# Substitutions in a nanobody against excinuclease ABC subunit A

The surface this nanobody covers is made up of the target's N-terminus, two helical stretches and the loops that follow them. The target is bacterial excinuclease ABC subunit A, and the sequence here may be just one domain of it.

Target sequence: MIQSFKCKDTQALYEGSSPRRFKAFVAVAERKLAQLDAAQTLDFLKAPPGNRLEALKGDRKGQHSIRINDQWRICFAWSVVGPVDVEIVDYH

Starting nanobody (VHH): QLQLVESGGGLVQAGGSMRLSCAASGTISDYAMGWHRQAPGKQRELVAKINSASTKYDDSVKGRFTISRDNTKNTVYLQMNSLKVEDTAVYYCAAIQVSPDFKRYWGQGTQVTVSS

In silico complex, binder last:
Amino acid sequence: MIQSFKCKDTQALYEGSSPRRFKAFVAVAERKLAQLDAAQTLDFLKAPPGNRLEALKGDRKGQHSIRINDQWRICFAWSVVGPVDVEIVDYH
Amino acid sequence: QLQLVESGGGLVQAGGSMRLSCAASGTISDYAMGWHRQAPGKQRELVAKINSASTKYDDSVKGRFTISRDNTKNTVYLQMNSLKVEDTAVYYCAAIQVSPDFKRYWGQGTQVTVSS
């Protein structure tokens, strides 16, 4: 299960709200957050291939992302108890 | 279409106990189940959730509330002990399935009122 969020809007979306800046992709983001919450291993997130699971570099070294669309991703770190510091990030 | 119906809410004195039930219209074994609450003037917040492997609780209810499920009865429970006035809210049951298809369902809610 997701253990923590880095972003209050990401947490609000996870809890059933519809933050204004995420409104255009709320349904996809909810589905991806539910997949992340259900994941027992990092490899679980390799499917579907559209997730484009990536290990991040630079300032986000130690984090991973899954794709929402061409512009937005969900970033997180993987801990021994599950995903932490979950955040929807503008990657454009 | 999964329907969720909460029951067991009502008026209780502070320090008391109450058990909420969430009856599902179908099989819930593939669903992650949760309880949320919304107090007047506040956003809906997660109270507890349960999946096949684990449970998670909001810090404000740890040690006082217990989520459980009975897949044979398609029912989820929230046992609430040592109730506080701050626990007063509408309590909602939620069900989320991620495979084979994404599905999310909410109940209509049950009122819990804790009086001093």

All the structures and binding effects described here come from computation, not experiment. Residues are numbered sequentially along each chain, without an antibody numbering scheme. Every substitution is made in the binder, on the best design so far, which I call the parent sequence. The starting nanobody has no reliably predicted position on the target.

## A53F/R104K

With A53F/R104K, the modelled complex seems more tightly bound. A defined pose appears, with F53 in CDR2 resting against target Q40 and K104 in CDR3 forming a salt bridge to target E30. The ring offers more packing surface than alanine, but we cannot divide the credit between the substitutions. This becomes the parent sequence.

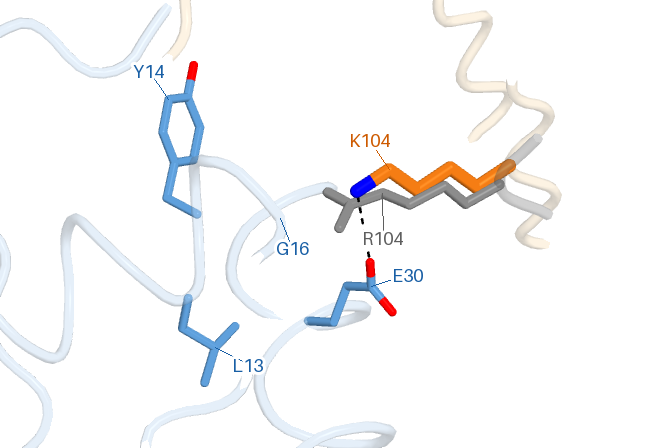
R104K beside target L13, Y14, G16 and E30, with the old side chain gray, the new one orange and target residues blue. These views use one predicted model apiece and draw its polar contacts as dashes; the description keeps to bonds found in a majority of the models.

## I96T

Predicted affinity after I96T is about unchanged. Isoleucine and threonine both just graze target A34 from CDR3, so a smaller, more polar side chain seems to sacrifice little. The parent sequence keeps I96.

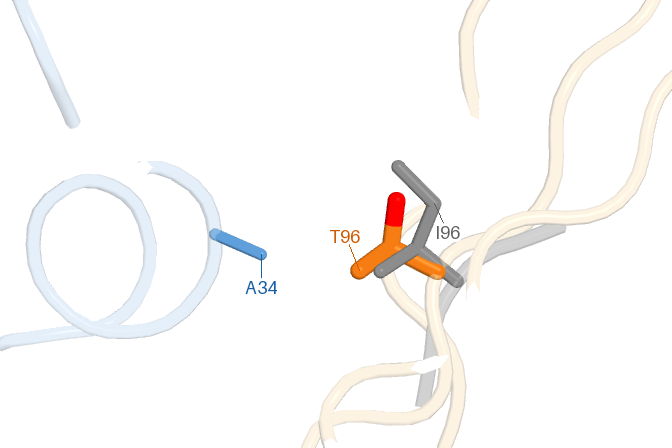
I96T beside target A34.

## F53G/K104R

Relative to the parent sequence, F53G/K104R is expected to bind far worse. The pose becomes uncertain again. Glycine removes the ring that lay against target Q40, while arginine keeps the charge that paired with target E30 but changes its shape and reach. Either could be responsible, and neither is kept.

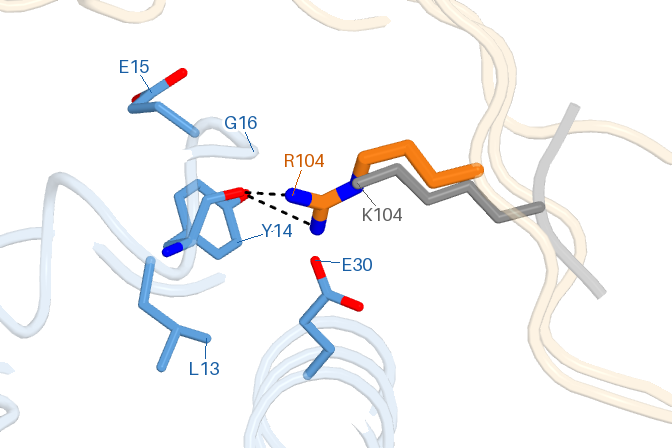
K104R with target L13, Y14, E15, G16 and E30.

## K49Y/F102D

The K49Y/F102D variant is predicted to bind the target far worse. In the parent sequence, K49 in CDR2 lies against target M1, hydrogen-bonds to target Y14 and pairs with target D37. F102 in CDR3 covers E30, R31 and A34 on a target helix. The variant has no dependable pose, plausibly because it gives up both a complementary charge and a broad packing face, and it is dropped.

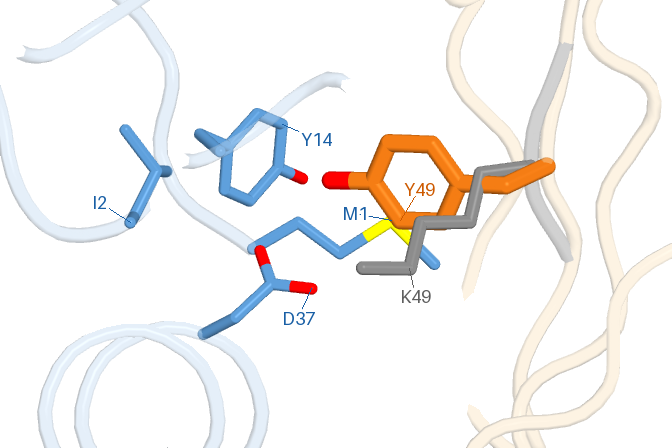
K49Y laid onto the parent pose, with target M1, I2, Y14 and D37.

## N51W/K104N

When N51W/K104N is compared with the parent sequence, its computed binding is much weaker. N51 in CDR2 had nestled against target M1, where tryptophan may be too bulky, and a neutral asparagine at 104 cannot keep the salt bridge to target E30. No clear binding mode remains, and the parent sequence stands.

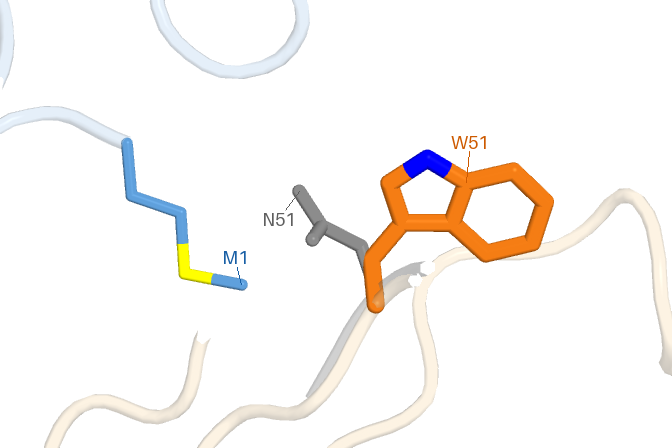
N51W laid onto the parent pose, beside target M1.

## S54W

Against the parent sequence, S54W is predicted to make a poorer binder. The CDR2 serine only brushes target M1, and with tryptophan the nanobody cannot be placed reliably. I suspect there is little room for a large ring here. Serine stays.

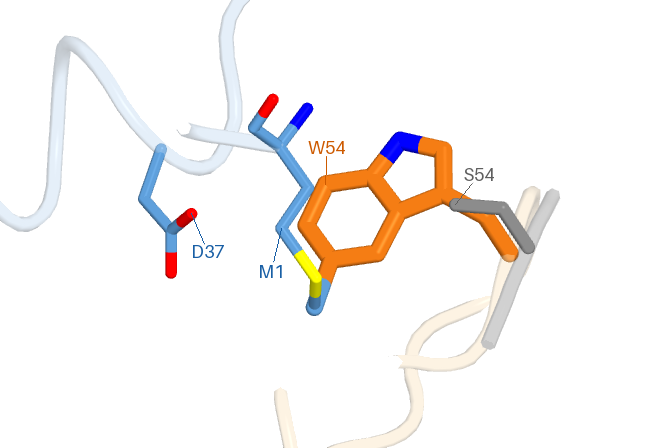
S54W with target M1 and D37.

## I50V

With I50V, the complex seems more tightly bound in the prediction. I50 in CDR2 made glancing contact with target M1, and valine makes no consistent contact at all. The gains are elsewhere: framework H36 now hydrogen-bonds to the backbone of target E15, and CDR2 K56 to the backbone of target I2. The effect looks indirect, perhaps a small resettling of the binding face. V50 joins the parent sequence.

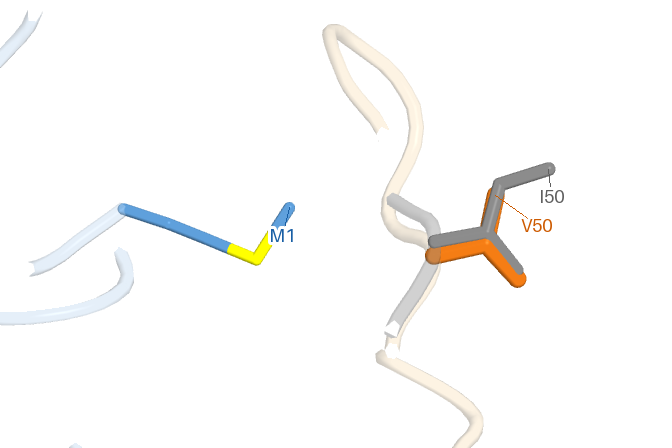
I50V beside target M1.

## K49Y/K104Y

Computed affinity after K49Y/K104Y is sharply reduced. The lysines had paired with target D37 and E30 respectively, and tyrosine offers neither carboxylate a positive charge. That may be why the pose is no longer defined. Both lysines stay.

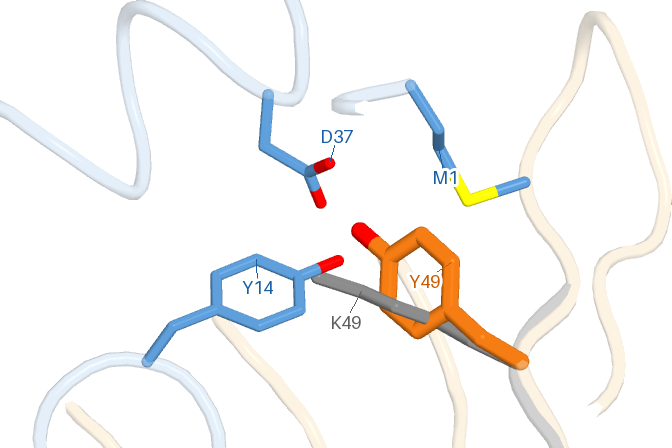
K49Y laid onto the parent pose, with target M1, Y14 and D37.

## F102E

Relative to the parent sequence, F102E is expected to bind much more weakly. The ring that covered target E30, R31 and A34 is gone, and no convincing pose emerges. Lost packing is a likely cause, possibly compounded by repulsion from target E30. The design is set aside.

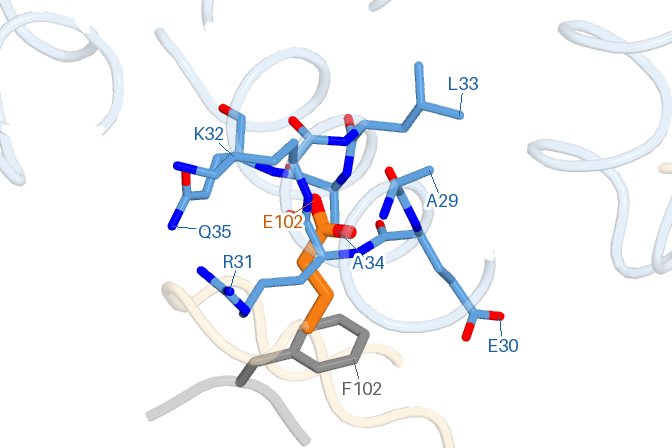
F102E laid onto the parent pose, with target residues A29 through Q35.

## S54H

The S54H variant is modelled as binding the target far worse. Histidine actually packs against target M1, which serine hardly reached, so the contacts do not explain the loss. Together with S54W, it suggests that this position tolerates bulk poorly. The parent sequence is unchanged.

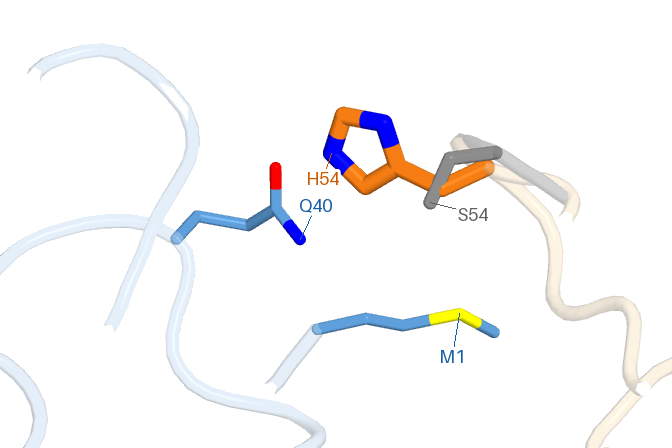
S54H with target M1 and Q40.

## K56S

Set against the parent sequence, K56S has far worse predicted binding. Serine sits against target M1 but loses lysine's hydrogen bond to the backbone of target I2. Binder H36 also loses its bond to target E15, and binder V98 its packing against target A38. The long lysine may therefore help seat the whole interface, and it is retained.

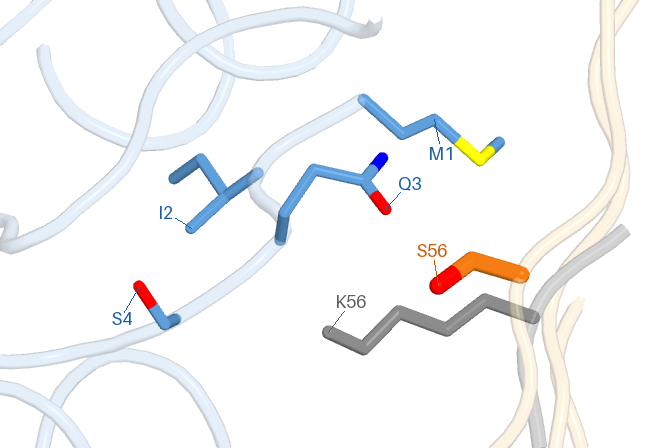
K56S with target M1, I2, Q3 and S4.

## F102I

F102I is predicted to leave the nanobody a much poorer binder than the parent sequence. Without the ring across target E30, R31 and A34, the pose is unresolved. Isoleucine is nonpolar too, so hydrophobicity alone appears insufficient. The substitution is not kept.

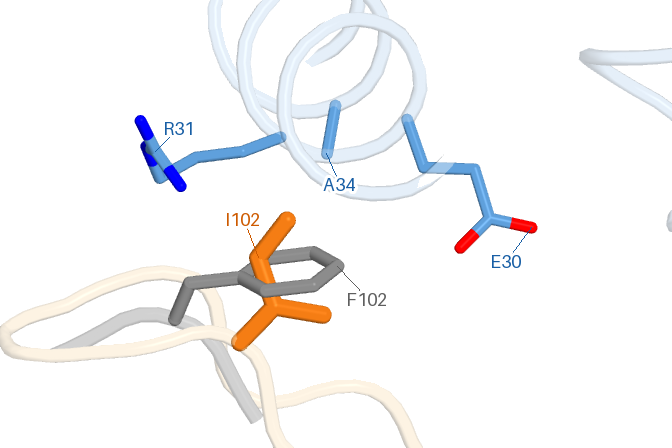
F102I with target E30, R31 and A34.

## F53V/K56F

With F53V/K56F, the modelled complex seems far more loosely bound. Valine scarcely reaches target Q40, where the ring had packed. F56 lies against target M1 and Y14 but gives up the hydrogen bond to target I2, and the bond from binder H36 to target E15 goes too.

New hydrogen bonds link binder Q43 to target S17, binder N51 to the backbone of target D37, and binder S54 to the backbone of target M1. These apparently do not compensate, and the design is dropped.

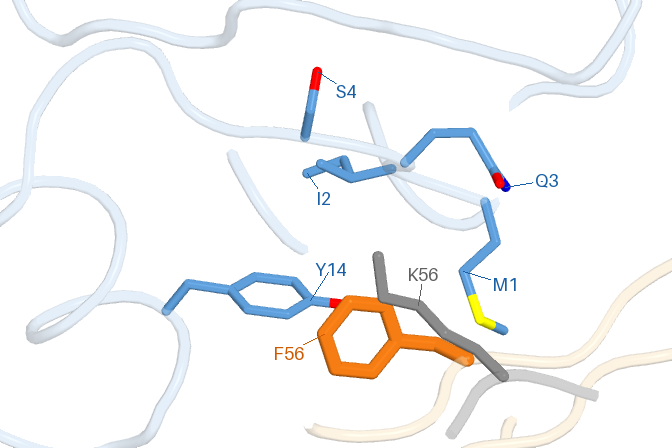
K56F with target M1, I2, Q3, S4 and Y14.

## I96L

Predicted affinity after I96L is greatly reduced. The nanobody loses its defined pose, which isoleucine's marginal contact with target A34 hardly explains. Since threonine was tolerated, the β-branching it shares with isoleucine may help shape CDR3. I96 stays.

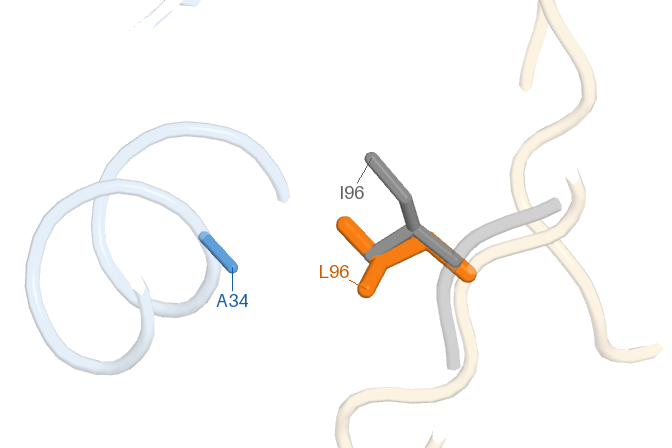
I96L beside target A34.

## F102L

Relative to the parent sequence, F102L is expected to bind far worse. The packing against target E30, R31 and A34 again gives way to an uncertain pose. Leucine, like isoleucine, lacks a flat aromatic face, which may be what this helix needs. It is not carried forward.

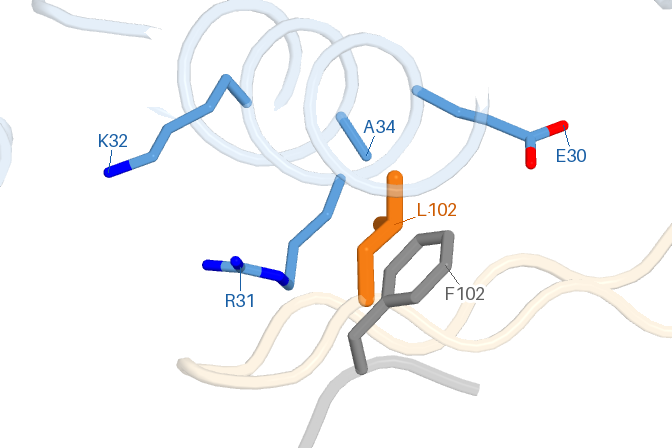
F102L laid onto the parent pose, with target E30, R31, K32 and A34.

## F102Y

The F102Y variant is predicted to bind the target better. Tyrosine keeps a ring against target R31 and A34, although the packing against target E30 lapses. This fits an aromatic preference, but no new contact explains the advantage over phenylalanine. Y102 enters the parent sequence.

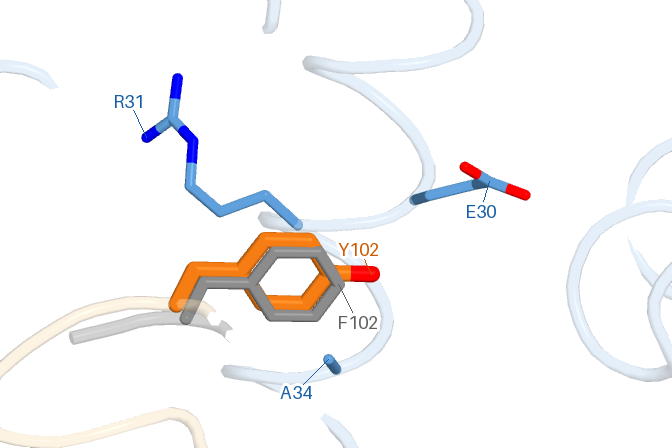
F102Y with target E30, R31 and A34.

## K49N/Y102D

When K49N/Y102D is weighed against the parent sequence, its computed binding is far worse. Asparagine replaces the lysine that touched target M1 and paired with target D37, while aspartate removes the ring from target R31 and A34. Either loss could explain why no trustworthy pose remains. Neither substitution is kept.

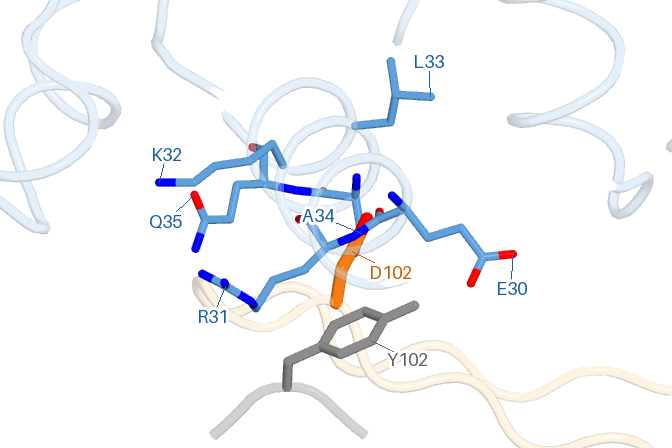
Y102D laid onto the parent pose, with target residues E30 through Q35.

## S54A/D101S

Against the parent sequence, S54A/D101S is predicted to make a better binder. A54 packs against target M1, which serine only skimmed. Binder F53 gains contact with target A38, while binder K56 stops packing against target M1. Position 101 in CDR3 has no persistent target contact before or after. A small nonpolar side chain plausibly suits the methionine, but removing the charge at 101 could also contribute. Both substitutions are carried forward.

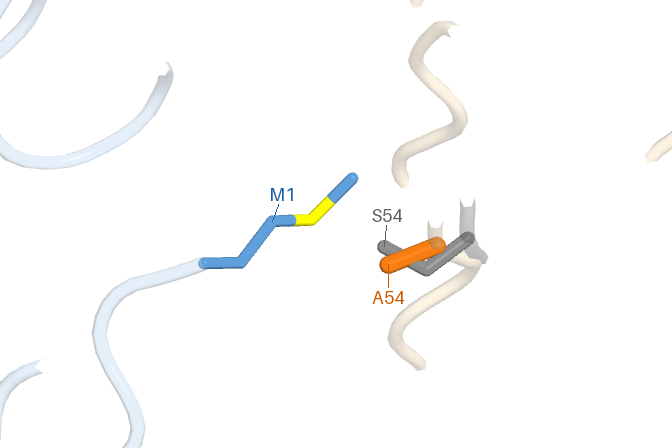
S54A beside target M1.

## I50V/A53F/S54A/D101S/F102Y/R104K

These substitutions together give the best design of the run, with a confidently modelled interface and far better predicted binding than the start.

Final sequence: QLQLVESGGGLVQAGGSMRLSCAASGTISDYAMGWHRQAPGKQRELVAKVNSFATKYDDSVKGRFTISRDNTKNTVYLQMNSLKVEDTAVYYCAAIQVSPSYKKYWGQGTQVTVSS

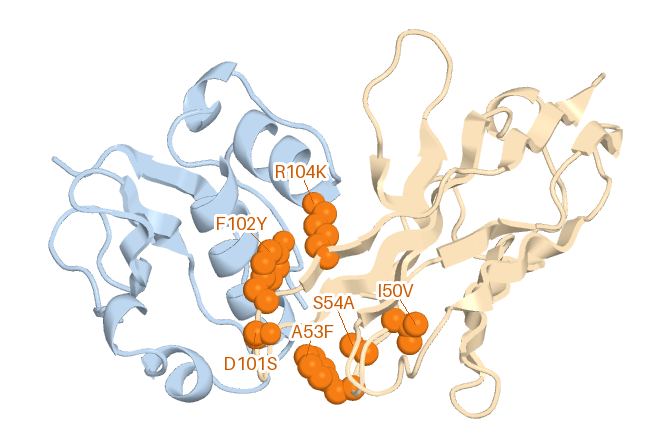
The whole final complex, with the target pale blue, the binder pale orange and side chains that differ from the start as orange spheres.

## What this target wants from a binder

The predictions favor lysines at binder positions 49 and 104, opposite target D37 and E30, although neither was ever changed alone. The evidence is clearest for an aromatic ring at 102, preferably tyrosine, against target R31 and A34. Nearby, binder V98 covers target A34, Q35 and A38.

In CDR2, the favored arrangement has K56 reaching the backbone of target I2, N51 and a small residue at 54 against target M1, and F53 across target A38 and Q40. Valine at 50 appears to help indirectly. The framework contributes too, with H36 and L46 against target E15 and W106 against target G16. Binder D58 sits near the like-charged target E15, a possible liability that remains untested.

The predictions argue against acidic or aliphatic side chains at 102, bulky rings at 54, leucine at 96 and neutral replacements for the lysines at 49, 56 and 104.